# Side-chain swaps in an antibody Fv against an XRE family regulator

The target is a bacterial XRE family transcriptional regulator.

Target sequence: MHLQSGETLRALMKQRGFSMARMGRYAGVSQSFIHRLCTGEKRSCKPRTAEHIAEALDVPVSLLFVLKESPTRGRNVHGSSTRKGSAA

Starting Fv, numbered sequentially along each chain: VH: QVQLVQSGAEVKKPGASVKVSCKASGYSIANIIINWVRQATGQGLEWMGGMDAAKGLIGYAQKFQGRVTMTTNTAISTAYMELSSLRSEDTAVYYCVREFRFKAGSGYVVALLPWGQGTLVTVSS VL: QSVLTQPPSASGTPGQRVTISCSGSSSNIGSNGVSWYQQLPGTAPKLLIYSNYLRLSGVPDRFSGSKSGTSASLAIGGLQSEDEADYYCAAADNSVTLMTVFGGGTRLTVL

Co-folded model of the target and the binder:
């Protein structure tokens, strides 16, 4: 899944009182990973990570993240874990 | 997912009051911002007011000030909008909708979702 | 009158690009982000775009938004018959606590 706006993520985290460290613990990723999402240096994450971030912020996943898919079939069974149950 | 389920259609006479309910499922009503928006037949959307129960904030549109009251019952996760001194021009569909409001840069962003199904209130003699 | 000004109607043929304008003031669009809503007949409005240009997940990328000063625009490229609906802009307004203001709506007809 792809984060639409690092600025929106930062704004919602500030409003909810989530530090990058606390969000990392909640979502099961490093604080550094959250920082890179907020700055735009990283835009992709696993679907389960996206779900946890949205849950922590009490927003629909659809407001923060979009599913971006490659048009080629060669990526359909491995790189698209974002829309499969691999994020259990 | 949060769903907002509203009370059924109402027929009222001029001068009466109406109280429309909006039950939230999936979240506590005390933790969300609810807006009330109405739409007369063939007309546009009209903001009536909003409530942030967690912050104790209520805002009413000037047009409805003195006639509208917004309340909540957190035990049953339900918001209410009461409109008094009804007139024929108050005939409309009344929506509740959850608002996501946050500051991005120097300004506010609002996003309204989900919407309730709407409640038709007809005011006729 | 609505607080935000939209043209009452717009039209296009399938495949064309249509734009819908929304004009406000410094207390709303000039200061705050714009959201866009689609309303199909007999249904509640549905969020398409918020924060001027961010599409809600599941909204086709042929829908796009922009803002300049106190005005905003919704563009619909590759127009399809299912795009026939009413479209509303909205923004926070700084004059009243928690206030949201709407445009008057634009009825889009697909010819």
């Amino acid at each position: 899944m792809h984060l639409q706006s690092g600025e929106t993520l930062r704004a919602l985290m500030k409003q909810r009182g989530f530090s990058m460290a606390r969000m990392g613990r909640y979502a099961g990723v490093s604080q550094s990973f959250i920082h890179r999402l907020c700055t735009g240096e990283k835009r992709s994450c696993k679907p389960r990570t996206a779900e946890h971030i949205a849950e922590a912020l009490d927003v629909p996943v659809s407001l923060l993240f979009v599913l971006k898919e490659s048009p080629t079939r060669g990526r359909n069974v491995h790189g698209s874990s974002t829309r499969k149950g691999s994020a259990a | 997912q949060v769903q907002l389920v509203q009370s059924g259609a109402e027929v009222k006479k001029p001068g009466a009051s109406v109280k429309v309910s909006c039950k939230a499922s999936g979240y506590s009503i005390a933790n969300i911002i609810i807006n009330w928006v109405r739409q007369a037949t063939g007309q546009g959307l009209e903001w009536m007011g909003g409530m942030d129960a967690a912050k104790g904030l209520i805002g009413y549109a000037q047009k409805f000030q003195g006639r509208v009251t917004m309340t909540t019952n957190t035990a049953i996760s339900t918001a209410y909008m009461e409109l008094s001194s009804l007139r024929s021009e108050d005939t409309a569909v009344y929506y509740c909708v959850r608002e996501f409001r946050f500051k991005a840069g120097s300004g506010y962003v609002v996003a309204l979702l989900p919407w309730g199904q709407g409640t038709l209130v007809t005011v006729s003699s | 009158q609505s607080v935000l000004t939209q043209p009452p109607s717009a039209s296009g043929t399938p495949g064309q690009r249509v734009t819908i304008s929304c004009s406000g003031s410094s207390s709303n669009i000039g200061s705050n982000g714009v959201s866009w809503y689609q309303q199909l007949p007999g249904t509640a409005p549905k969020l398409l775009i918020y924060s001027n240009y961010l599409r809600l997940s599941g909204v086709p990328d042929r829908f796009s938004g922009s803002k300049s000063g106190t005005s905003a625009s919704l563009a619909i490229g590759g127009l399809q018959s299912e795009d026939e609906a009413d479209y509303y802009c909205a923004a926070a307004d700084n004059s009243v606590t928690l206030m949201t203001v709407f445009g008057g709506g634009t009825r889009l007809t697909v010819l």

All structures and binding outcomes here come from computational prediction, and none has been measured.

## Trial 1: VL Y50N

VL Tyr50, a framework residue, lies against target Leu63 and hydrogen bonds to its backbone. With asparagine in its place, predicted affinity decreases sharply, so the starting design remains the parent. VL Asn50 still touches Leu63, but the hydrogen bond is gone and the binding pose moves. Asparagine is probably too short to reach the backbone as the tyrosine does.

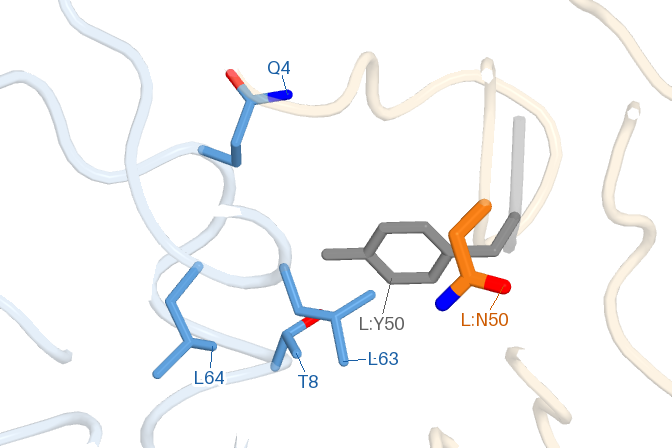
VL Y50N, with the old side chain in gray, the new one in orange, and target Gln4, Thr8, Leu63 and Leu64 in blue. Dashes in these pictures mark polar contacts in a single prediction; the description keeps to bonds found in a majority of the models.

## Trial 2: VL Y50W + L54T + S57R

In the parent, VL Tyr50 holds target Leu63, and VL Leu54 rests on target Gln4 and Ser5. VL Ser57 contacts target Ser62 and Val66, with a backbone-to-backbone hydrogen bond to Ser62. The variant ranks far lower and is dropped. Its pose is too uncertain to read contacts from. Losing the tyrosine hydroxyl may contribute, but the three swaps cannot be separated here.

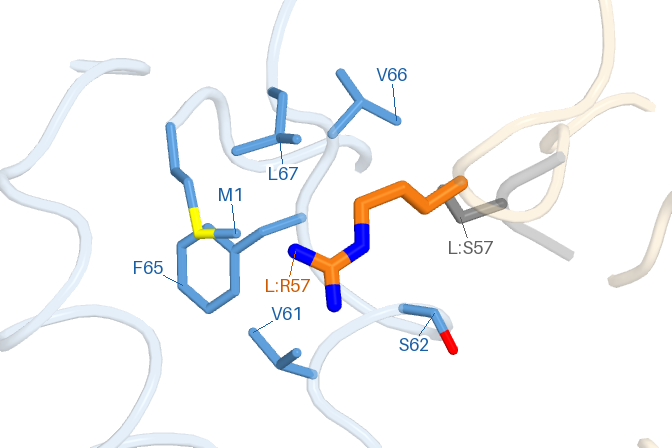
The VL S57R swap, with nearby target residues including Ser62, Phe65 and Val66.

## Trial 3: VL S57R

This time only VL Ser57 changes, the CDR-L2 residue beside target Ser62 and Val66. The design scores below the parent. VL Arg57 keeps the backbone hydrogen bond and touches the same residues, so the contacts do not explain the loss. A long, charged side chain may be harder to accommodate here than serine.

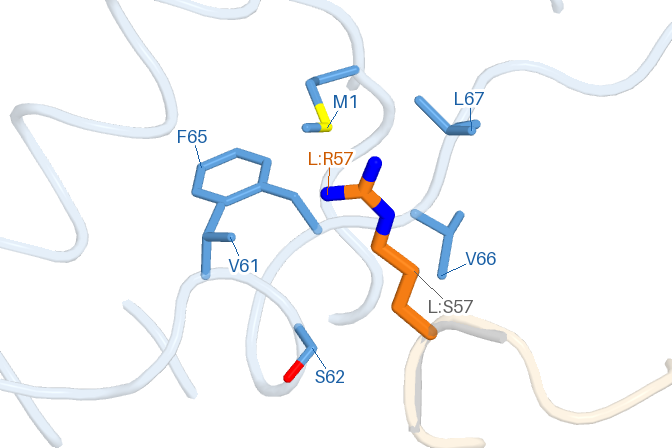
VL S57R beside target Val61, Ser62, Phe65 and Val66.

## Trial 4: VL S57T

Threonine adds just a methyl group to VL Ser57, again next to target Ser62 and Val66. The swap is expected to reduce affinity, and serine stays. VL Thr57 retains the old contacts and even adds a hydrogen bond to the backbone of target Phe65, so an extra bond does not guarantee a better design. Since arginine and threonine both lose, this position may prefer a small side chain.

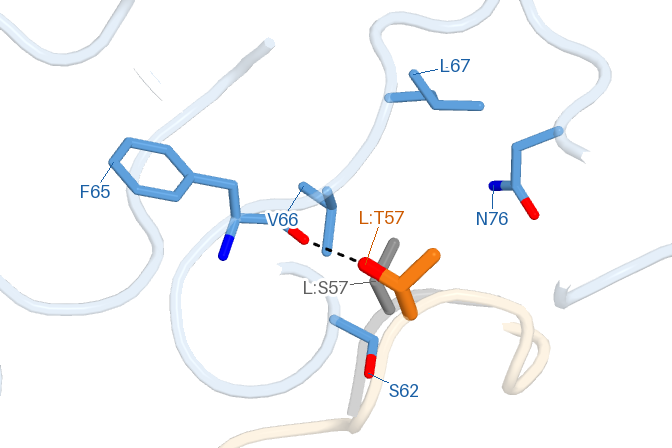
VL S57T near target Ser62, Phe65 and Val66, with the old binder laid onto the new pose.

## Trial 5: VH K103E

VH Lys103 in CDR-H3 only grazes target Ala11 and Gln15, and this swap reverses its charge. Predicted affinity is essentially unchanged, and the parent is retained. VH Glu103 makes only a glancing contact with Ala11. The position probably sits too far toward the edge of the interface for its charge to matter much.

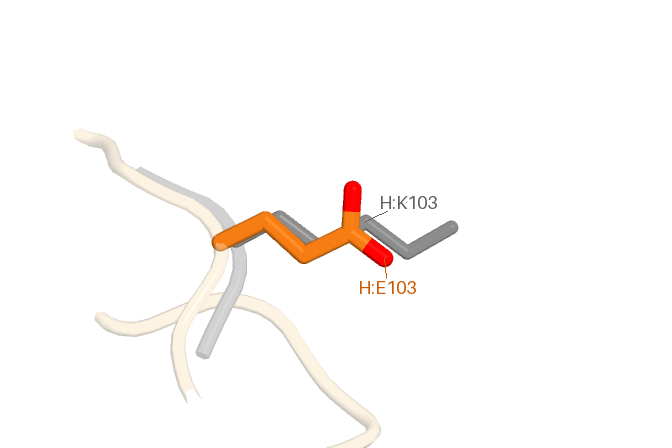
VH K103E, with the old binder laid onto the new pose and no target residue close enough to draw.

## Trial 6: VH R98G

VH Arg98, at the base of CDR-H3, forms a salt bridge with target Asp58 and hydrogen bonds to its backbone, although it also sits near the like charge of target Arg16. The glycine variant underperforms in silico and is discarded. VH Gly98 has no lasting contact with the target, the pose changes, and VH Asn31 picks up a hydrogen bond to Asp58. That bond and any relief from repulsion apparently fail to make up for the lost arginine.

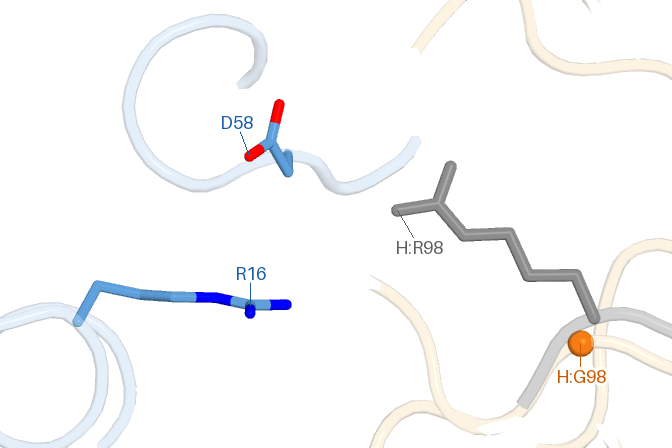
VH R98G with target Arg16 and Asp58.

## Trial 7: VH N31D + F102L + L113E

VH Asn31 has no consistent target contact in the parent, VH Phe102 lies on target Thr8 and Leu12, and VH Leu113 brushes target Pro60 and Leu63. Together the swaps score far below the parent, which stays. No reliable complex is predicted. Removing an aromatic ring and putting a carboxylate near nonpolar residues are both plausible costs, though neither is isolated.

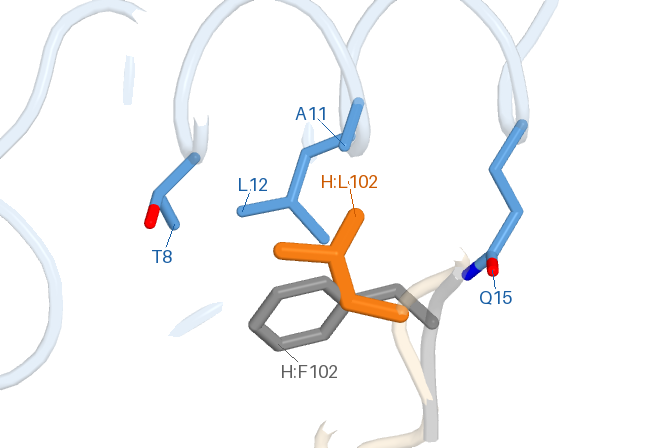
VH F102L with target Thr8, Ala11, Leu12 and Gln15, the variant laid onto the parent's pose.

## Trial 8: VL L54N

VL Leu54 in CDR-L2 sits against target Gln4 and Ser5. The asparagine variant ranks about level with the parent and is not carried forward. The pose adjusts, with VL Asn54 staying on Gln4 and hydrogen bonding to target Thr8. These target residues are polar, so a hydrogen bond may be a fair trade for some of leucine's packing.

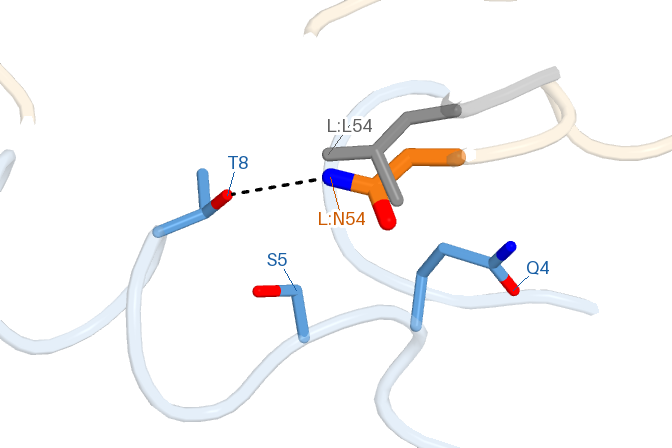
VL L54N with target Gln4, Ser5 and Thr8.

## Trial 9: VH R98H + F102N + K103L

Within CDR-H3, VH Arg98 pairs with target Asp58, VH Phe102 covers target Thr8 and Leu12, and VH Lys103 skims target Ala11 and Gln15. Predicted affinity decreases steeply, and the set is rejected. The model cannot place this Fv with confidence. A likely reason is that a salt bridge and a hydrophobic contact are disturbed at once, as histidine is short and mostly neutral while asparagine is small and polar.

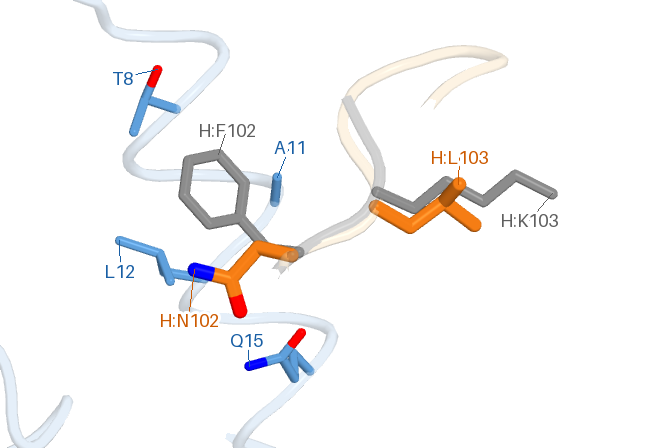
VH F102N + K103L with target Thr8, Ala11, Leu12 and Gln15, the variant laid onto the parent's pose.

## Trial 10: VH F100L + A111Q + L113F

VH Phe100 nestles against target Val59, Pro60 and Leu63. At the margin of that patch, VH Ala111 lightly contacts Leu63, and VH Leu113 just reaches Pro60 and Leu63. The combination ranks much lower, leaving the parent in place. There is no trustworthy pose to inspect. The patch may need a particular shape as well as nonpolar character, but any of the swaps could be responsible.

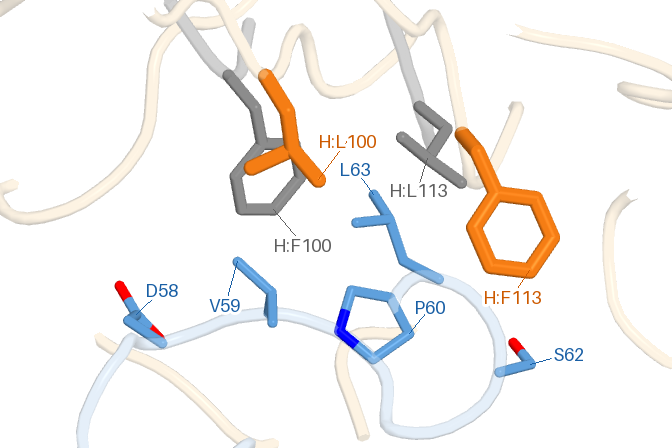
VH F100L + L113F with target residues including Val59, Pro60 and Leu63.

## Trial 11: VH I32R

VH Ile32 in CDR-H1 makes no stable contact with the target. Arginine here is expected to enhance affinity, and this design becomes the parent. VH Arg32 forms a salt bridge with target Asp58, the partner of VH Arg98. Its length and positive charge probably let it use an acidic group that isoleucine cannot engage.

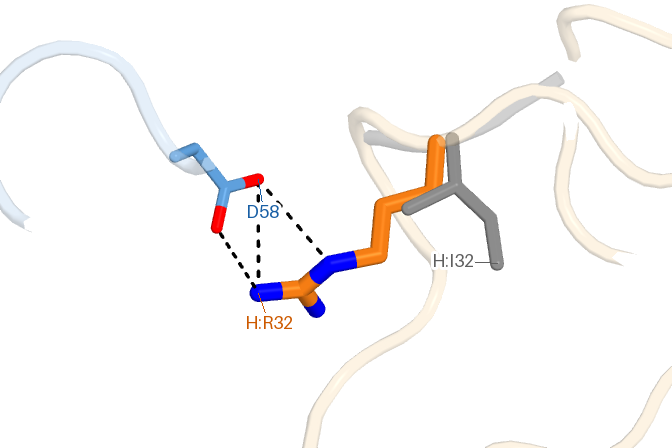
VH I32R with target Asp58.

## Trial 12: VH Y27R

VH Tyr27 in CDR-H1 touches target Asp58 in the starting design but has no persistent contact in the current parent. The arginine variant scores about the same, so tyrosine stays. VH Arg27 does form a salt bridge with Asp58. With VH Arg32 and Arg98 already there, a further positive charge may have little to add.

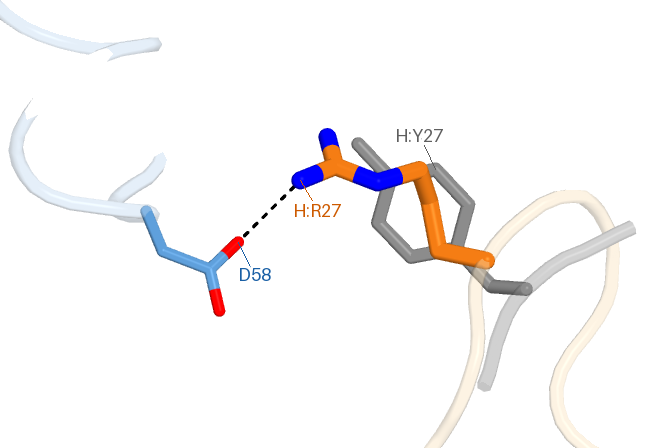
VH Y27R with target Asp58, the old binder laid onto the new pose.

## Trial 13: VL L56Q

VL Leu56 in CDR-L2 leans on target Ser62 and Leu63. With glutamine, predicted affinity decreases, and the swap is set aside. VL Gln56 touches and hydrogen bonds to Ser62 but loses Leu63, while neighboring VL Ser57 loses its contact with target Val66. The nonpolar packing seems to be worth more than the new polar bond.

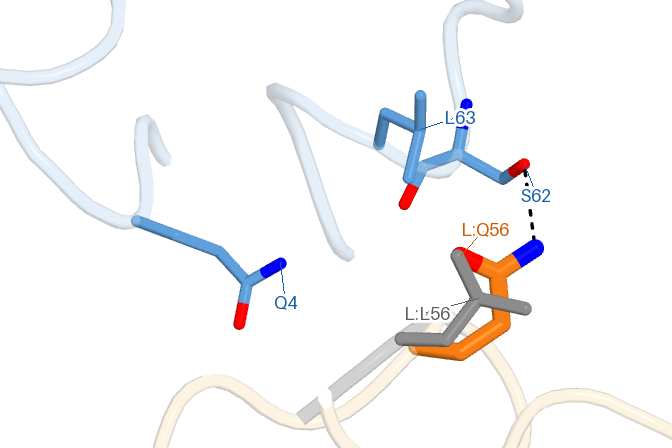
VL L56Q with target Gln4, Ser62 and Leu63.

## Trial 14: VH F102L

VH Phe102, which spans Thr8 and Leu12 on a target helix, is now changed alone. The variant ranks lower, so phenylalanine is kept. VH Leu102 reaches Leu12 but no longer Thr8. The broad ring probably covers adjacent helical turns better than leucine does, which may also account for part of the loss in trial 7.

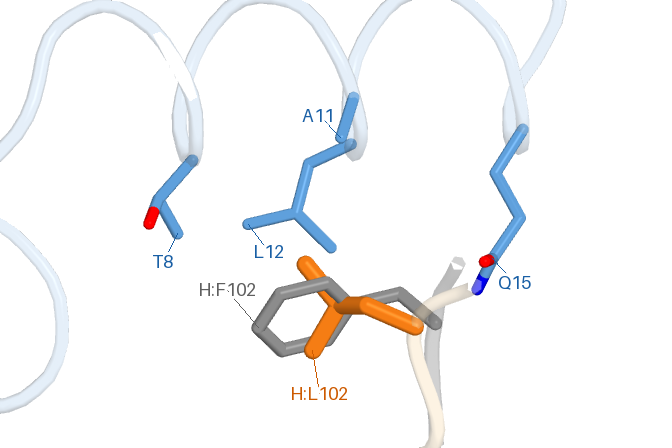
VH F102L with target Thr8, Ala11, Leu12 and Gln15.

## Trial 15: VH R32Y

This swap replaces VH Arg32, a salt-bridge partner of target Asp58, with a large neutral residue. The result underperforms the parent in silico, and arginine remains. Like the original isoleucine, VH Tyr32 finds no steady partner on the target. This suggests that the position rewards charge and reach more than bulk.

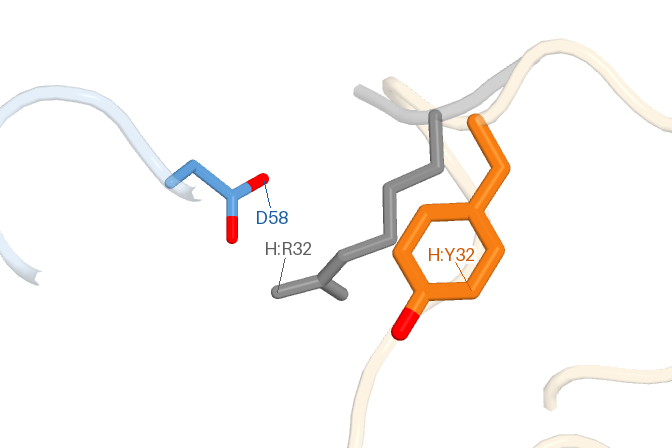
VH R32Y with target Asp58.

## Trial 16: VL R55W

VL Arg55 in CDR-L2 engages the target only through a hydrogen bond from its backbone to target Gln4. With tryptophan, predicted affinity increases, making this the new parent. VL Trp55 keeps that bond and settles against target Gln4, Val66, Ser70 and Arg73. The backbones of VL Val59 and Pro60 also gain hydrogen bonds to target Arg73. The large indole likely supplies a packing surface that arginine does not offer here.

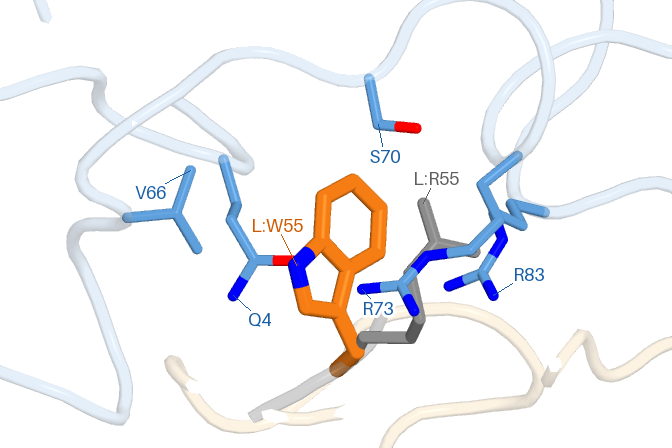
VL R55W near target Gln4, Val66, Ser70 and Arg73, with the old binder laid onto the new pose.

## Trial 17: VH E99M + VH A104I + VL Y53H

Neither VH Glu99 nor VL Tyr53 contacts the target consistently, and VH Ala104 only brushes target Glu7 and Ala11. The variant outperforms the parent in silico, and all three swaps are carried forward. VH Ile104 now packs against Glu7, while VH Met99 and VL His53 still lack regular contacts. The added packing may help, but so may indirect effects on loop shape or charge, and no single swap can be credited.

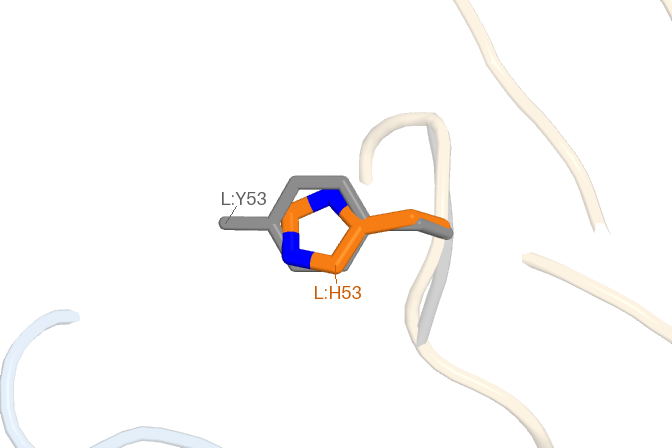
VL Y53H, with the old binder laid onto the new pose and no target residue near enough to show.

## Trial 18: VH R32L + M99E + I104A

VH Arg32 pairs with target Asp58, VH Met99 has no regular target contact, and VH Ile104 rests on target Glu7. Putting leucine at the first position and reverting the other two is expected to reduce affinity greatly, so the parent stands. VH Leu32 and Glu99 make no lasting contacts, and VH Ala104 only grazes target Glu7 and Ala11. VH Tyr27 returns to Asp58 with packing and a hydrogen bond, apparently too little to offset the combined loss of the salt bridge and the CDR-H3 swaps.

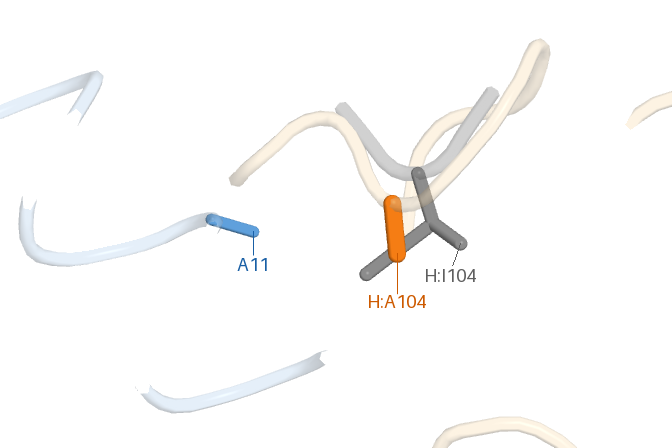
VH I104A with target Ala11, the old binder laid onto the new pose.

## The final design and what this target wants

The best design is the one from trial 17, carrying VH I32R + E99M + A104I and VL Y53H + R55W. It ranks far higher than the start, and its interface is predicted with confidence.

Final Fv: VH: QVQLVQSGAEVKKPGASVKVSCKASGYSIANRIINWVRQATGQGLEWMGGMDAAKGLIGYAQKFQGRVTMTTNTAISTAYMELSSLRSEDTAVYYCVRMFRFKIGSGYVVALLPWGQGTLVTVSS VL: QSVLTQPPSASGTPGQRVTISCSGSSSNIGSNGVSWYQQLPGTAPKLLIYSNHLWLSGVPDRFSGSKSGTSASLAIGGLQSEDEADYYCAAADNSVTLMTVFGGGTRLTVL

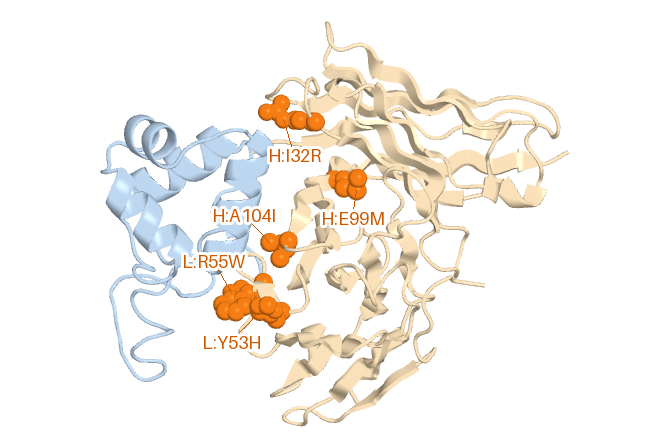
The whole final complex, with the target in pale blue, the binder in pale orange, and side chains that differ from the start as orange spheres.

The predictions favor long, positive side chains at VH 32 and 98, where arginines pair with target Asp58. Another arginine at VH 27 brings no clear gain. They also favor aromatic rings on the nonpolar surfaces, with VH Phe102 on target Thr8 and Leu12 and VH Phe100 on target Val59 and Pro60, and a larger aliphatic residue at VH 104 against target Glu7. The evidence for VH 100 and 104 comes only from combined swaps.

On the light chain, the preferred set is VL Tyr50 reaching the backbone of target Leu63, VL Trp55 against target Gln4 and Val66, VL Leu56 over target Ser62 and Leu63, and a small VL Ser57 bonded backbone to backbone with target Ser62. VL 54 tolerates asparagine, and VH 103 tolerates a charge reversal.

The predictions argue against removing either arginine from target Asp58, shrinking the contacting aromatics, enlarging VL Ser57, or trading the packing of VL Leu56 for a hydrogen bond. Their gains come from keeping these contacts while changing positions whose side chains contribute little to the starting interface.